# Editing a nanobody against a DUF1367 family protein

The target is a DUF1367 family protein from Bacteroidales.

Target sequence: MFNSTRQLTMDIYCKVTQYGLVPLYNTDLELKKHLKIGNVVKCKVSNPRNYEHHKKFFALVRLTFDNLPLPLVEKWHIHNEQDMLRRFKRDLGYFTNTLNEYGEHEIEYLSISFAAMEQHEFEKFYNQCIDLVLNKYIKGIDKDDLITEIEEFK

Starting nanobody (120 residues): QVQLQESGGGLVQAGGSLRLSCAASGSLSNANIMGWYRQAPGKEREQVAGITSGDYPLYADSVKGRFTISRDNDTVYLQMNSLKPEDTAVYYCAASFDWRFWNGDDDAYWGQGTQVTVSS

The predicted pose of the binder on its target:
Amino acid sequence: MFNSTRQLTMDIYCKVTQYGLVPLYNTDLELKKHLKIGNVVKCKVSNPRNYEHHKKFFALVRLTFDNLPLPLVEKWHIHNEQDMLRRFKRDLGYFTNTLNEYGEHEIEYLSISFAAMEQHEFEKFYNQCIDLVLNKYIKGIDKDDLITEIEEFK
Amino acid sequence: QVQLQESGGGLVQAGGSLRLSCAASGSLSNANIMGWYRQAPGKEREQVAGITSGDYPLYADSVKGRFTISRDNDTVYLQMNSLKPEDTAVYYCAASFDWRFWNGDDDAYWGQGTQVTVSS
Repeated sequence: MFNSTRQLTMDIYCKVTQYGLVPLYNTDLELKKHLKIGNVVKCKVSNPRNYEHHKKFFALVRLTFDNLPLPLVEKWHIHNEQDMLRRFKRDLGYFTNTLNEYGEHEIEYLSISFAAMEQHEFEKFYNQCIDLVLNKYIKGIDKDDLITEIEEFK
Repeated sequence: QVQLQESGGGLVQAGGSLRLSCAASGSLSNANIMGWYRQAPGKEREQVAGITSGDYPLYADSVKGRFTISRDNDTVYLQMNSLKPEDTAVYYCAASFDWRFWNGDDDAYWGQGTQVTVSS
């Protein structure tokens, strides 16, 4: 069923290949899965303004997902990188909670697309995610070691 | 319809401590952020501290290191240490369902306020 006009727009990072545009990260692949086979879509293609920050952020998401302690994985039902990303947003309050016409809460998570978020807002979000990893998700790791792992992530 | 109940205000000497409490009832258990604003006489209401549904604390620069926000279920606490006369204000508990809480969004629910007075 169609949502609002805003929900018809999504940002997916892709690698250009000889066969087309392929989702770059697992979180992009999860977003692509919302597109139904056979549907016609209009795409706007642009180069990202700050690819290195985007790369570092999704490295952080993957590193956190890969190293999240099993009790937290089970408690929060973290099955993939998109679940990890939603956990970051939930714990940092980056979502909107509104009442629908039936009095039920509807949660909309903040988009982290560079087109929808100013650079300084993204940098703040990224630094808050670093804090969250160090202080709550993966206790006992050194900040400089985490940053090094992010920068060396392949 | 929605109720926030503050307590713990009072008079204290500079350098002293106070602990504010805010109990939320009703649908506020699903708030993205709960926290505290304050308003001194003749001044605009300003942000003090907030805590997210994930227990991540946020502080105004003027209170960092002196104030500690925490949550226990639907009750939020503000531990205020090393109080200064400029901390004198009415402290309001707030709950927000909008992620832009720290940017002064009007979608907050407010308590009635509790007076904090810091004497020199």

Numbering runs sequentially along each chain, without an antibody scheme. The binder's CDR1 and CDR3 lie against the target's Y94, F95 and N97. CDR2 hydrogen-bonds to the target's R90 and D91 backbone and reaches the helix bearing Q128 and D131.

Every structure and outcome here is computed, and no binding has been measured. Edits always name binder residues, and each mutant is compared with the parent sequence, the best design up to that point.

## 1. What does G54D+Y56H+F97Y do?

G54's backbone hydrogen-bonds to target K136. Y56 rests on target L92, Q128 and D131, hydrogen-bonding to the last, and F97 pairs backbones with target N97.

Result: A large predicted loss, with no reliable pose. No single edit can be blamed.

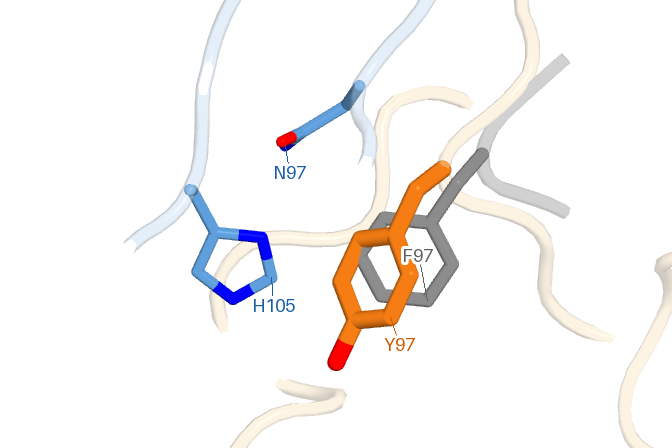
F97Y near target N97 and H105, overlaid on the parent's pose, with the old side chain gray, the new one orange and target residues blue. Only one of the repeated predictions is pictured each time, with dashes for its possible hydrogen bonds; the text counts only contacts that most of the models share.

## 2. How does T52V+Y56K fare?

T52 hydrogen-bonds to the target's D91 backbone and shares target L92 with Y56.

Result: The mutant comes out far behind in the prediction and cannot be placed confidently. Losing threonine's hydroxyl, tyrosine's ring or both may be responsible.

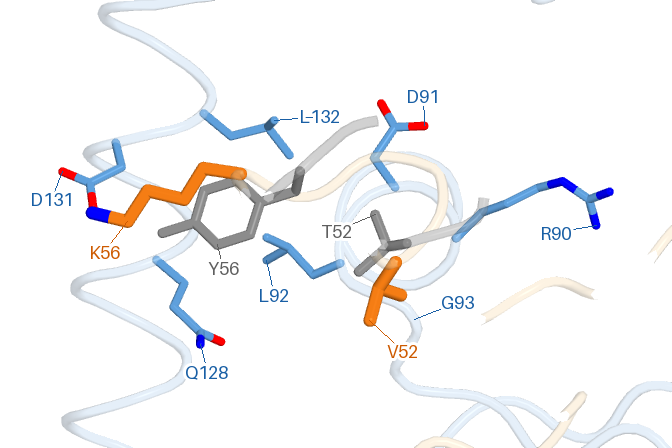
T52V+Y56K overlaid on the parent's pose, near target D91, L92 and D131.

## 3. What about Y56I+L58V?

Y56 lies across target L92, Q128 and D131, while L58 only grazes Q128.

Result: The pair is predicted to destabilize the complex greatly, leaving its pose uncertain. Isoleucine cannot hydrogen-bond to target D131 as tyrosine does, which may contribute.

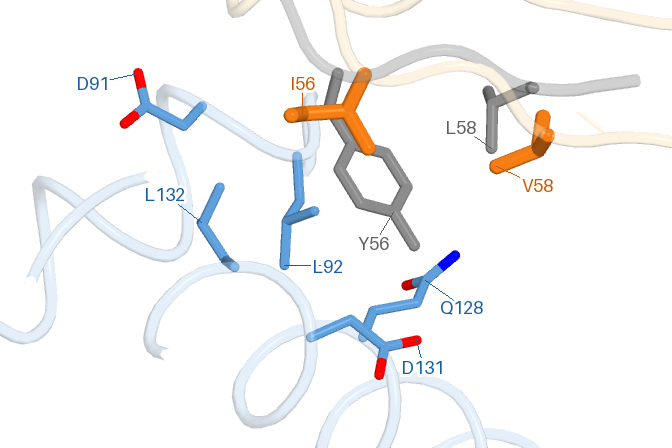
Y56I+L58V near target L92, Q128 and D131.

## 4. What follows from T52S+D106G?

T52 touches target D91 and L92; D106 has no lasting target contact.

Result: A predicted gain, and this becomes the parent sequence. S52 keeps threonine's contacts, and G106 stays clear of the target. Binder N32 picks up target G93 and binder W99 reaches target M117 and E121, although binder S53 loses its bond to target R90. The smaller serine may let the loops settle differently, but the edits are not separated here.

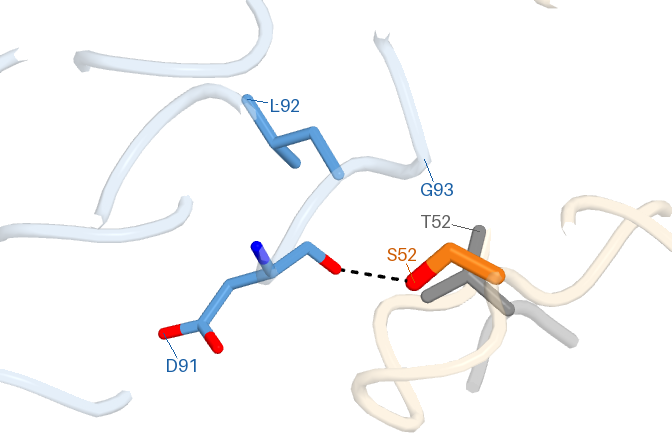
T52S beside target D91, L92 and G93.

## 5. How does G54W+Y56S+W102N compare?

G54 now pairs backbones with target D91, and Y56 also reaches target L132. W102 rests on target Y94 and makes hydrogen bonds with L92 and K124.

Result: The prediction puts it far behind, without a dependable pose. Removing two interface rings and adding bulk at 54 could each be costly.

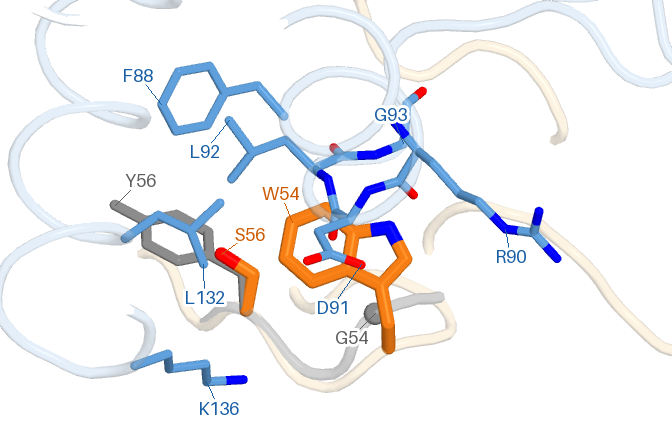
G54W+Y56S overlaid on the parent's pose, near target D91, L92 and L132.

## 6. What does N103W change?

N103 sits against target H120 and E121.

Result: It is predicted to destabilize the complex. W103 hydrogen-bonds to target Y94 and presses on Y94, E121 and K124. However, binder W99 loses target M117 and E121, and binder N32 loses target G93. The new ring may compete with W99 for space.

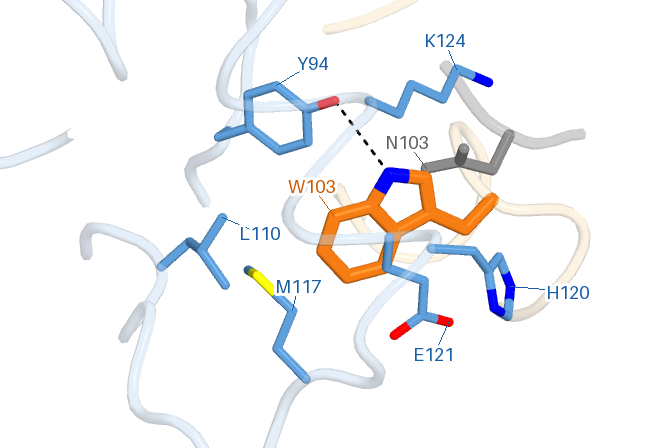
N103W among target Y94, H120, E121 and K124.

## 7. Where does S27Y+N32Y+N103R land?

S27 brushes target L99 and H105. N32 lies on target G93 and F95, hydrogen-bonding to the F95 backbone, and N103 meets target H120 and E121.

Result: Far behind in the prediction, with no trustworthy placement. All three side chains grow, so crowding is plausible.

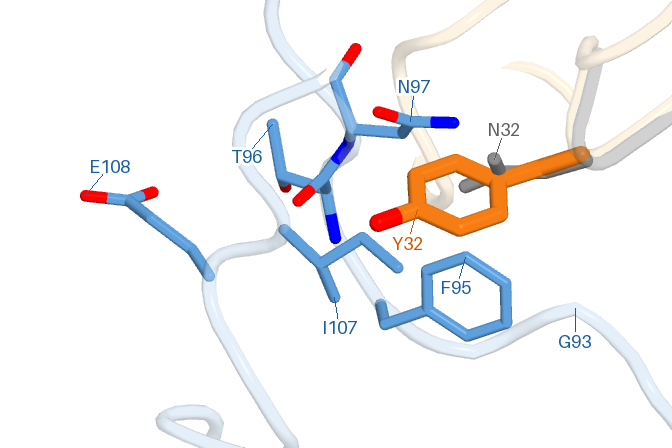
N32Y overlaid on the parent's pose, near target G93, F95 and N97.

## 8. What comes of S52N+G54P+Y56K?

S52 and G54 both hydrogen-bond to the target's D91 backbone, and Y56 to target D131.

Result: The predicted loss is large and the pose unresolved. Proline lacks a backbone NH and restricts loop shape, though either other edit could also disrupt CDR2.

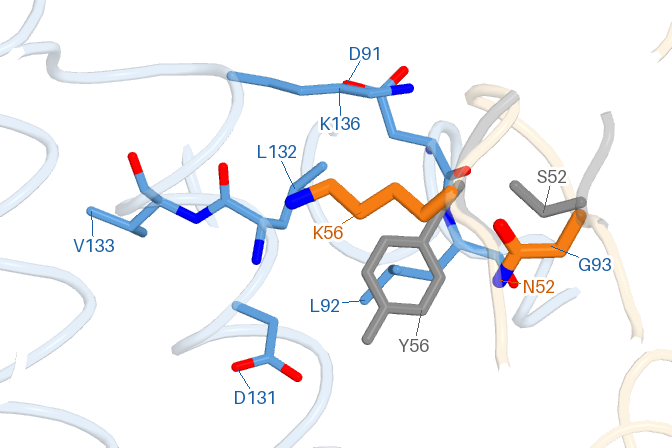
S52N+Y56K overlaid on the parent's pose, near target D91, L92 and D131.

## 9. What does N32Y do alone?

N32 fits against target G93 and F95, with a hydrogen bond to the latter's backbone.

Result: This edit is predicted to destabilize the complex severely, and no convincing pose emerges. A ring probably cannot fit where the small amide meets the target's main chain. That could suffice to explain mutant 7.

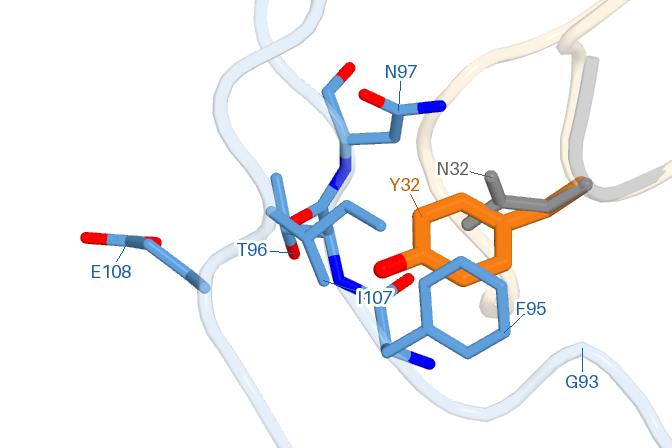
N32Y overlaid on the parent's pose, beside target G93, F95 and N97.

## 10. What is the effect of G54A?

G54 makes a backbone-to-backbone hydrogen bond with target D91.

Result: A predicted loss. A54 touches target D91, but the hydrogen bond is gone. Even a methyl group may prevent the close approach or backbone shape that glycine allows.

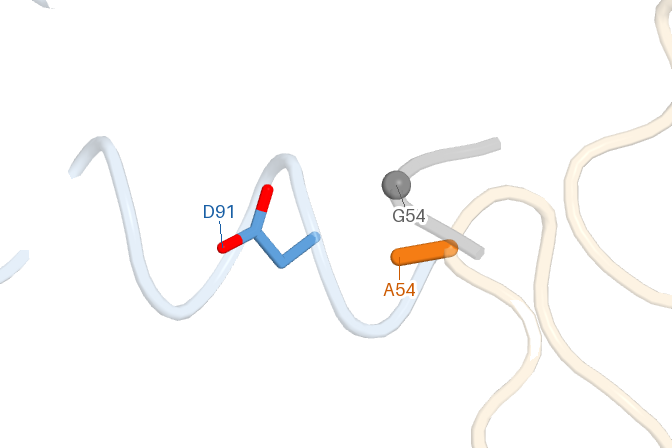
G54A beside target D91.

## 11. How does N30D+F97Y+D105N perform?

N30 touches and hydrogen-bonds to target H105, and F97 rests on target N97. D105 lies near target E121, another negative charge.

Result: It comes out ahead in the prediction and becomes the parent sequence. D30 contacts target H105 and I107, and its backbone bonds to target N97. Y97 covers target N97 and H105, while N105 only skims target E121. Broader packing and relief of repulsion may both help, but no edit can take sole credit.

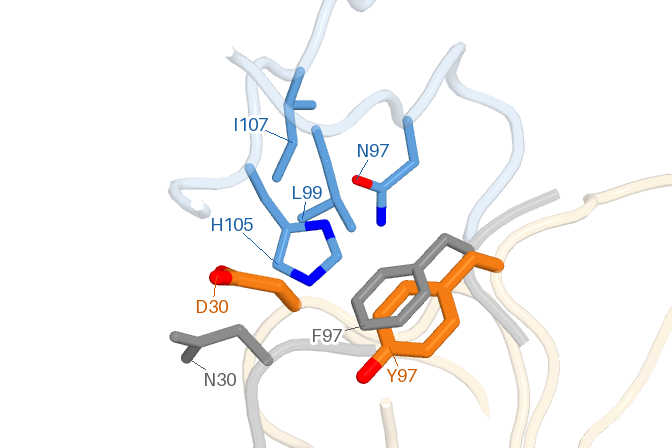
N30D+F97Y near target N97, H105 and I107.

## 12. What happens with G54Y+W102Q?

G54 bonds to target D91. W102 lies on target Y94, K124 and Q128 and bonds to the L92 backbone.

Result: A large predicted loss, with the binder's position uncertain. Tyrosine may crowd CDR2, and glutamine offers less packing surface than tryptophan.

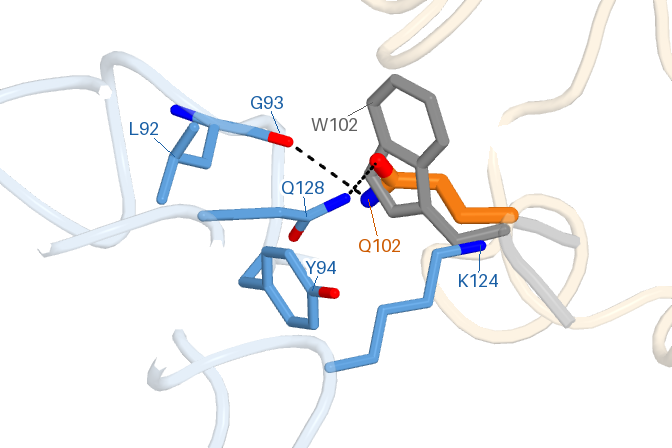
W102Q among target L92, Y94, K124 and Q128.

## 13. And G54R?

G54's backbone pairs with that of the acidic target residue D91.

Result: The mutant falls far behind in the prediction and has no credible pose. Together with G54A, this suggests the position has little room for any side chain, even one of complementary charge.

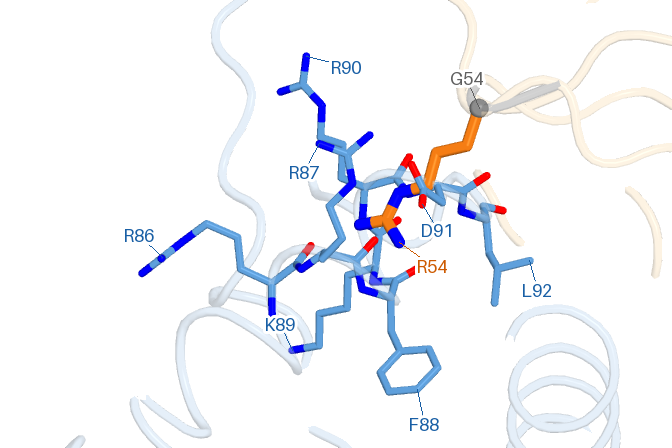
G54R overlaid on the parent's pose, near target R87, R90 and D91.

## 14. What does Y97D+N103V bring?

Y97 covers target N97 and H105; N103 touches target H120 and E121.

Result: These edits are predicted to destabilize the complex sharply, and the binder cannot be placed reliably. Aspartate gives up aromatic packing and valine puts a nonpolar group beside a charge; either might matter.

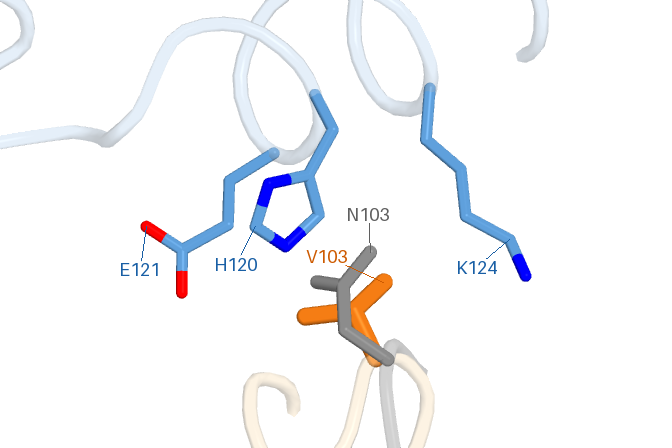
N103V overlaid on the parent's pose, near target H120, E121 and K124.

## 15. How does L58E turn out?

L58 makes only glancing contact with target K124.

Result: It is predicted to stabilize the complex and becomes the parent sequence. E58 forms a salt bridge with target K124 and a hydrogen bond to target Q128, while binder W102 loses its backbone bond to K124. A carboxylate appears to suit this polar helix face better than leucine.

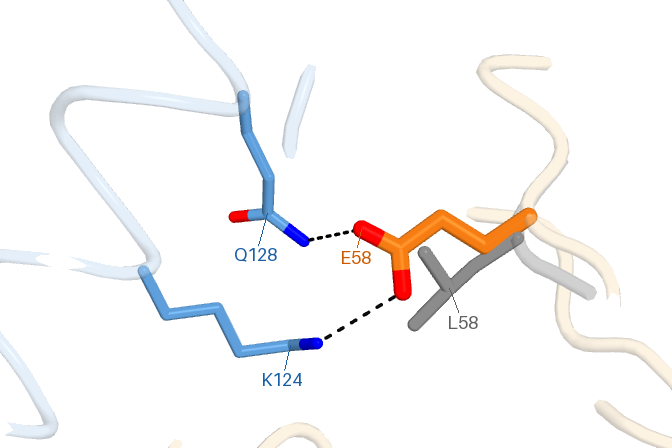
L58E beside target K124 and Q128.

## 16. What does S52T do now?

S52 hydrogen-bonds to the target's D91 backbone and touches target L92.

Result: The predicted loss is large, although T52 keeps both interactions. Binder S53 loses target R90 and F95, and binder D30 loses target I107. Binder W99 gains target L110, and binder W102 regains its bond to target K124. The extra methyl may shift the loops, but the contacts do not fully explain so large a drop.

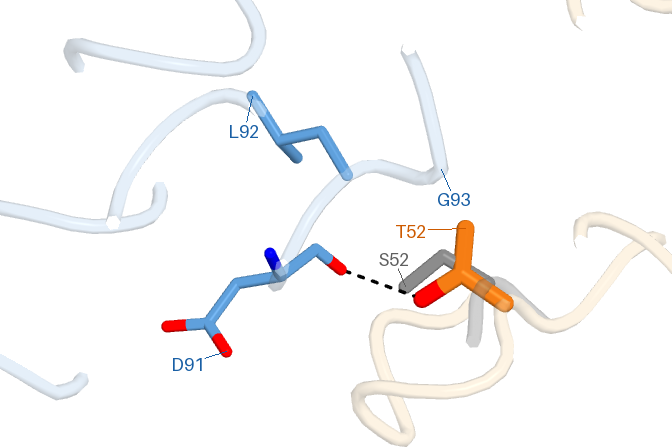
S52T beside target D91, L92 and G93.

## 17. What about S52T+W99Y+N103W?

S52 meets target D91 and L92. W99 spans target Y94, I112, M117 and E121, and N103 touches E121.

Result: It comes out behind in the prediction. T52 keeps serine's contacts. Y99 lies on target Y94, F95 and L110 and pairs backbones with F95, while W103 spreads over target Y94, L110, M117, E121 and K124. Binder N32 loses its bonds to target G93 and N97, and binder D30 loses target I107. CDR3 seems to gain contact at CDR1's expense.

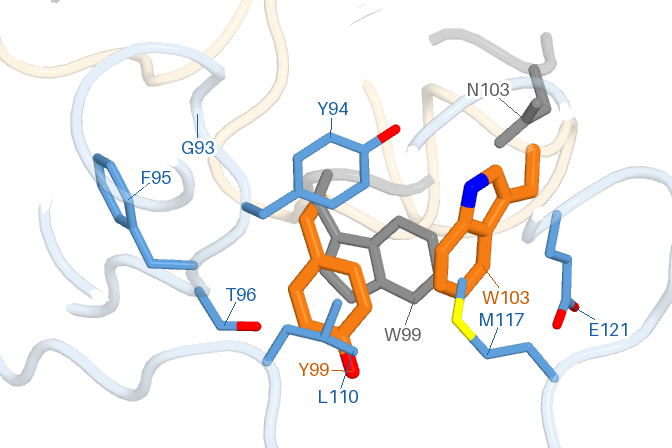
W99Y+N103W near target Y94, F95, L110, M117 and E121.

## 18. How does S52T+N103W fare?

S52 contacts target D91 and L92, and N103 rests on target E121.

Result: A large predicted loss. T52 again keeps serine's contacts, W103 covers target Y94, M117 and E121, and binder W99 gains target F95 and L110. CDR1 suffers the same losses as in mutant 17. That mutant differs only by W99Y and falls less far, so a smaller ring at 99 may make room for W103.

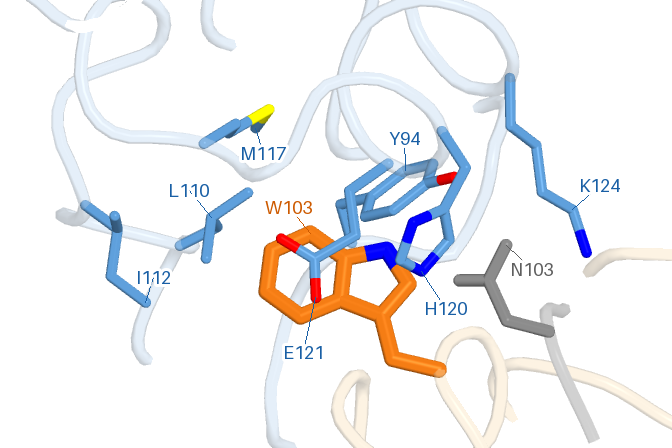
N103W among target Y94, M117 and E121.

## What does this target want from a binder?

The best design is mutant 15, carrying N30D+T52S+L58E+F97Y+D105N+D106G. It comes out far ahead of the start in the prediction, with a confidently modelled interface.

Final sequence: QVQLQESGGGLVQAGGSLRLSCAASGSLSDANIMGWYRQAPGKEREQVAGISSGDYPEYADSVKGRFTISRDNDTVYLQMNSLKPEDTAVYYCAASYDWRFWNGNGDAYWGQGTQVTVSS

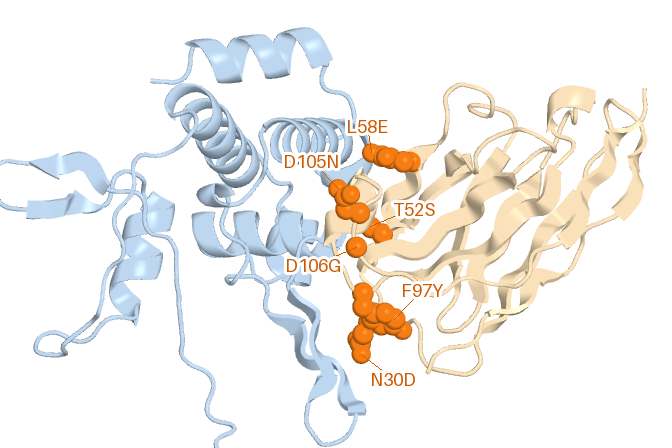
The final complex, with the target pale blue, the binder pale orange and side chains that differ from the start as orange spheres.

The predictions favor small binder residues along the target's backbone from R90 to F95: asparagine at 32, serine at 52 and glycine at 54. Around these, binder aromatics supply the packing, with Y56 on target L92 and D131, Y97 on target N97 and H105, and W99 and W102 on target Y94. Support for these rings is less direct, since none is edited alone.

Charge matching is also favored. Binder E58 pairs with target K124 and binder R100 with target E121. Neutral N105 near that glutamate and D30 against target H105 and I107 are supported only as part of a combined edit.

The predictions argue against a side chain at binder position 54, tyrosine at 32, threonine at 52 and tryptophan at 103. Added contacts bring no predicted gain when they come with the loss of well-placed neighboring ones.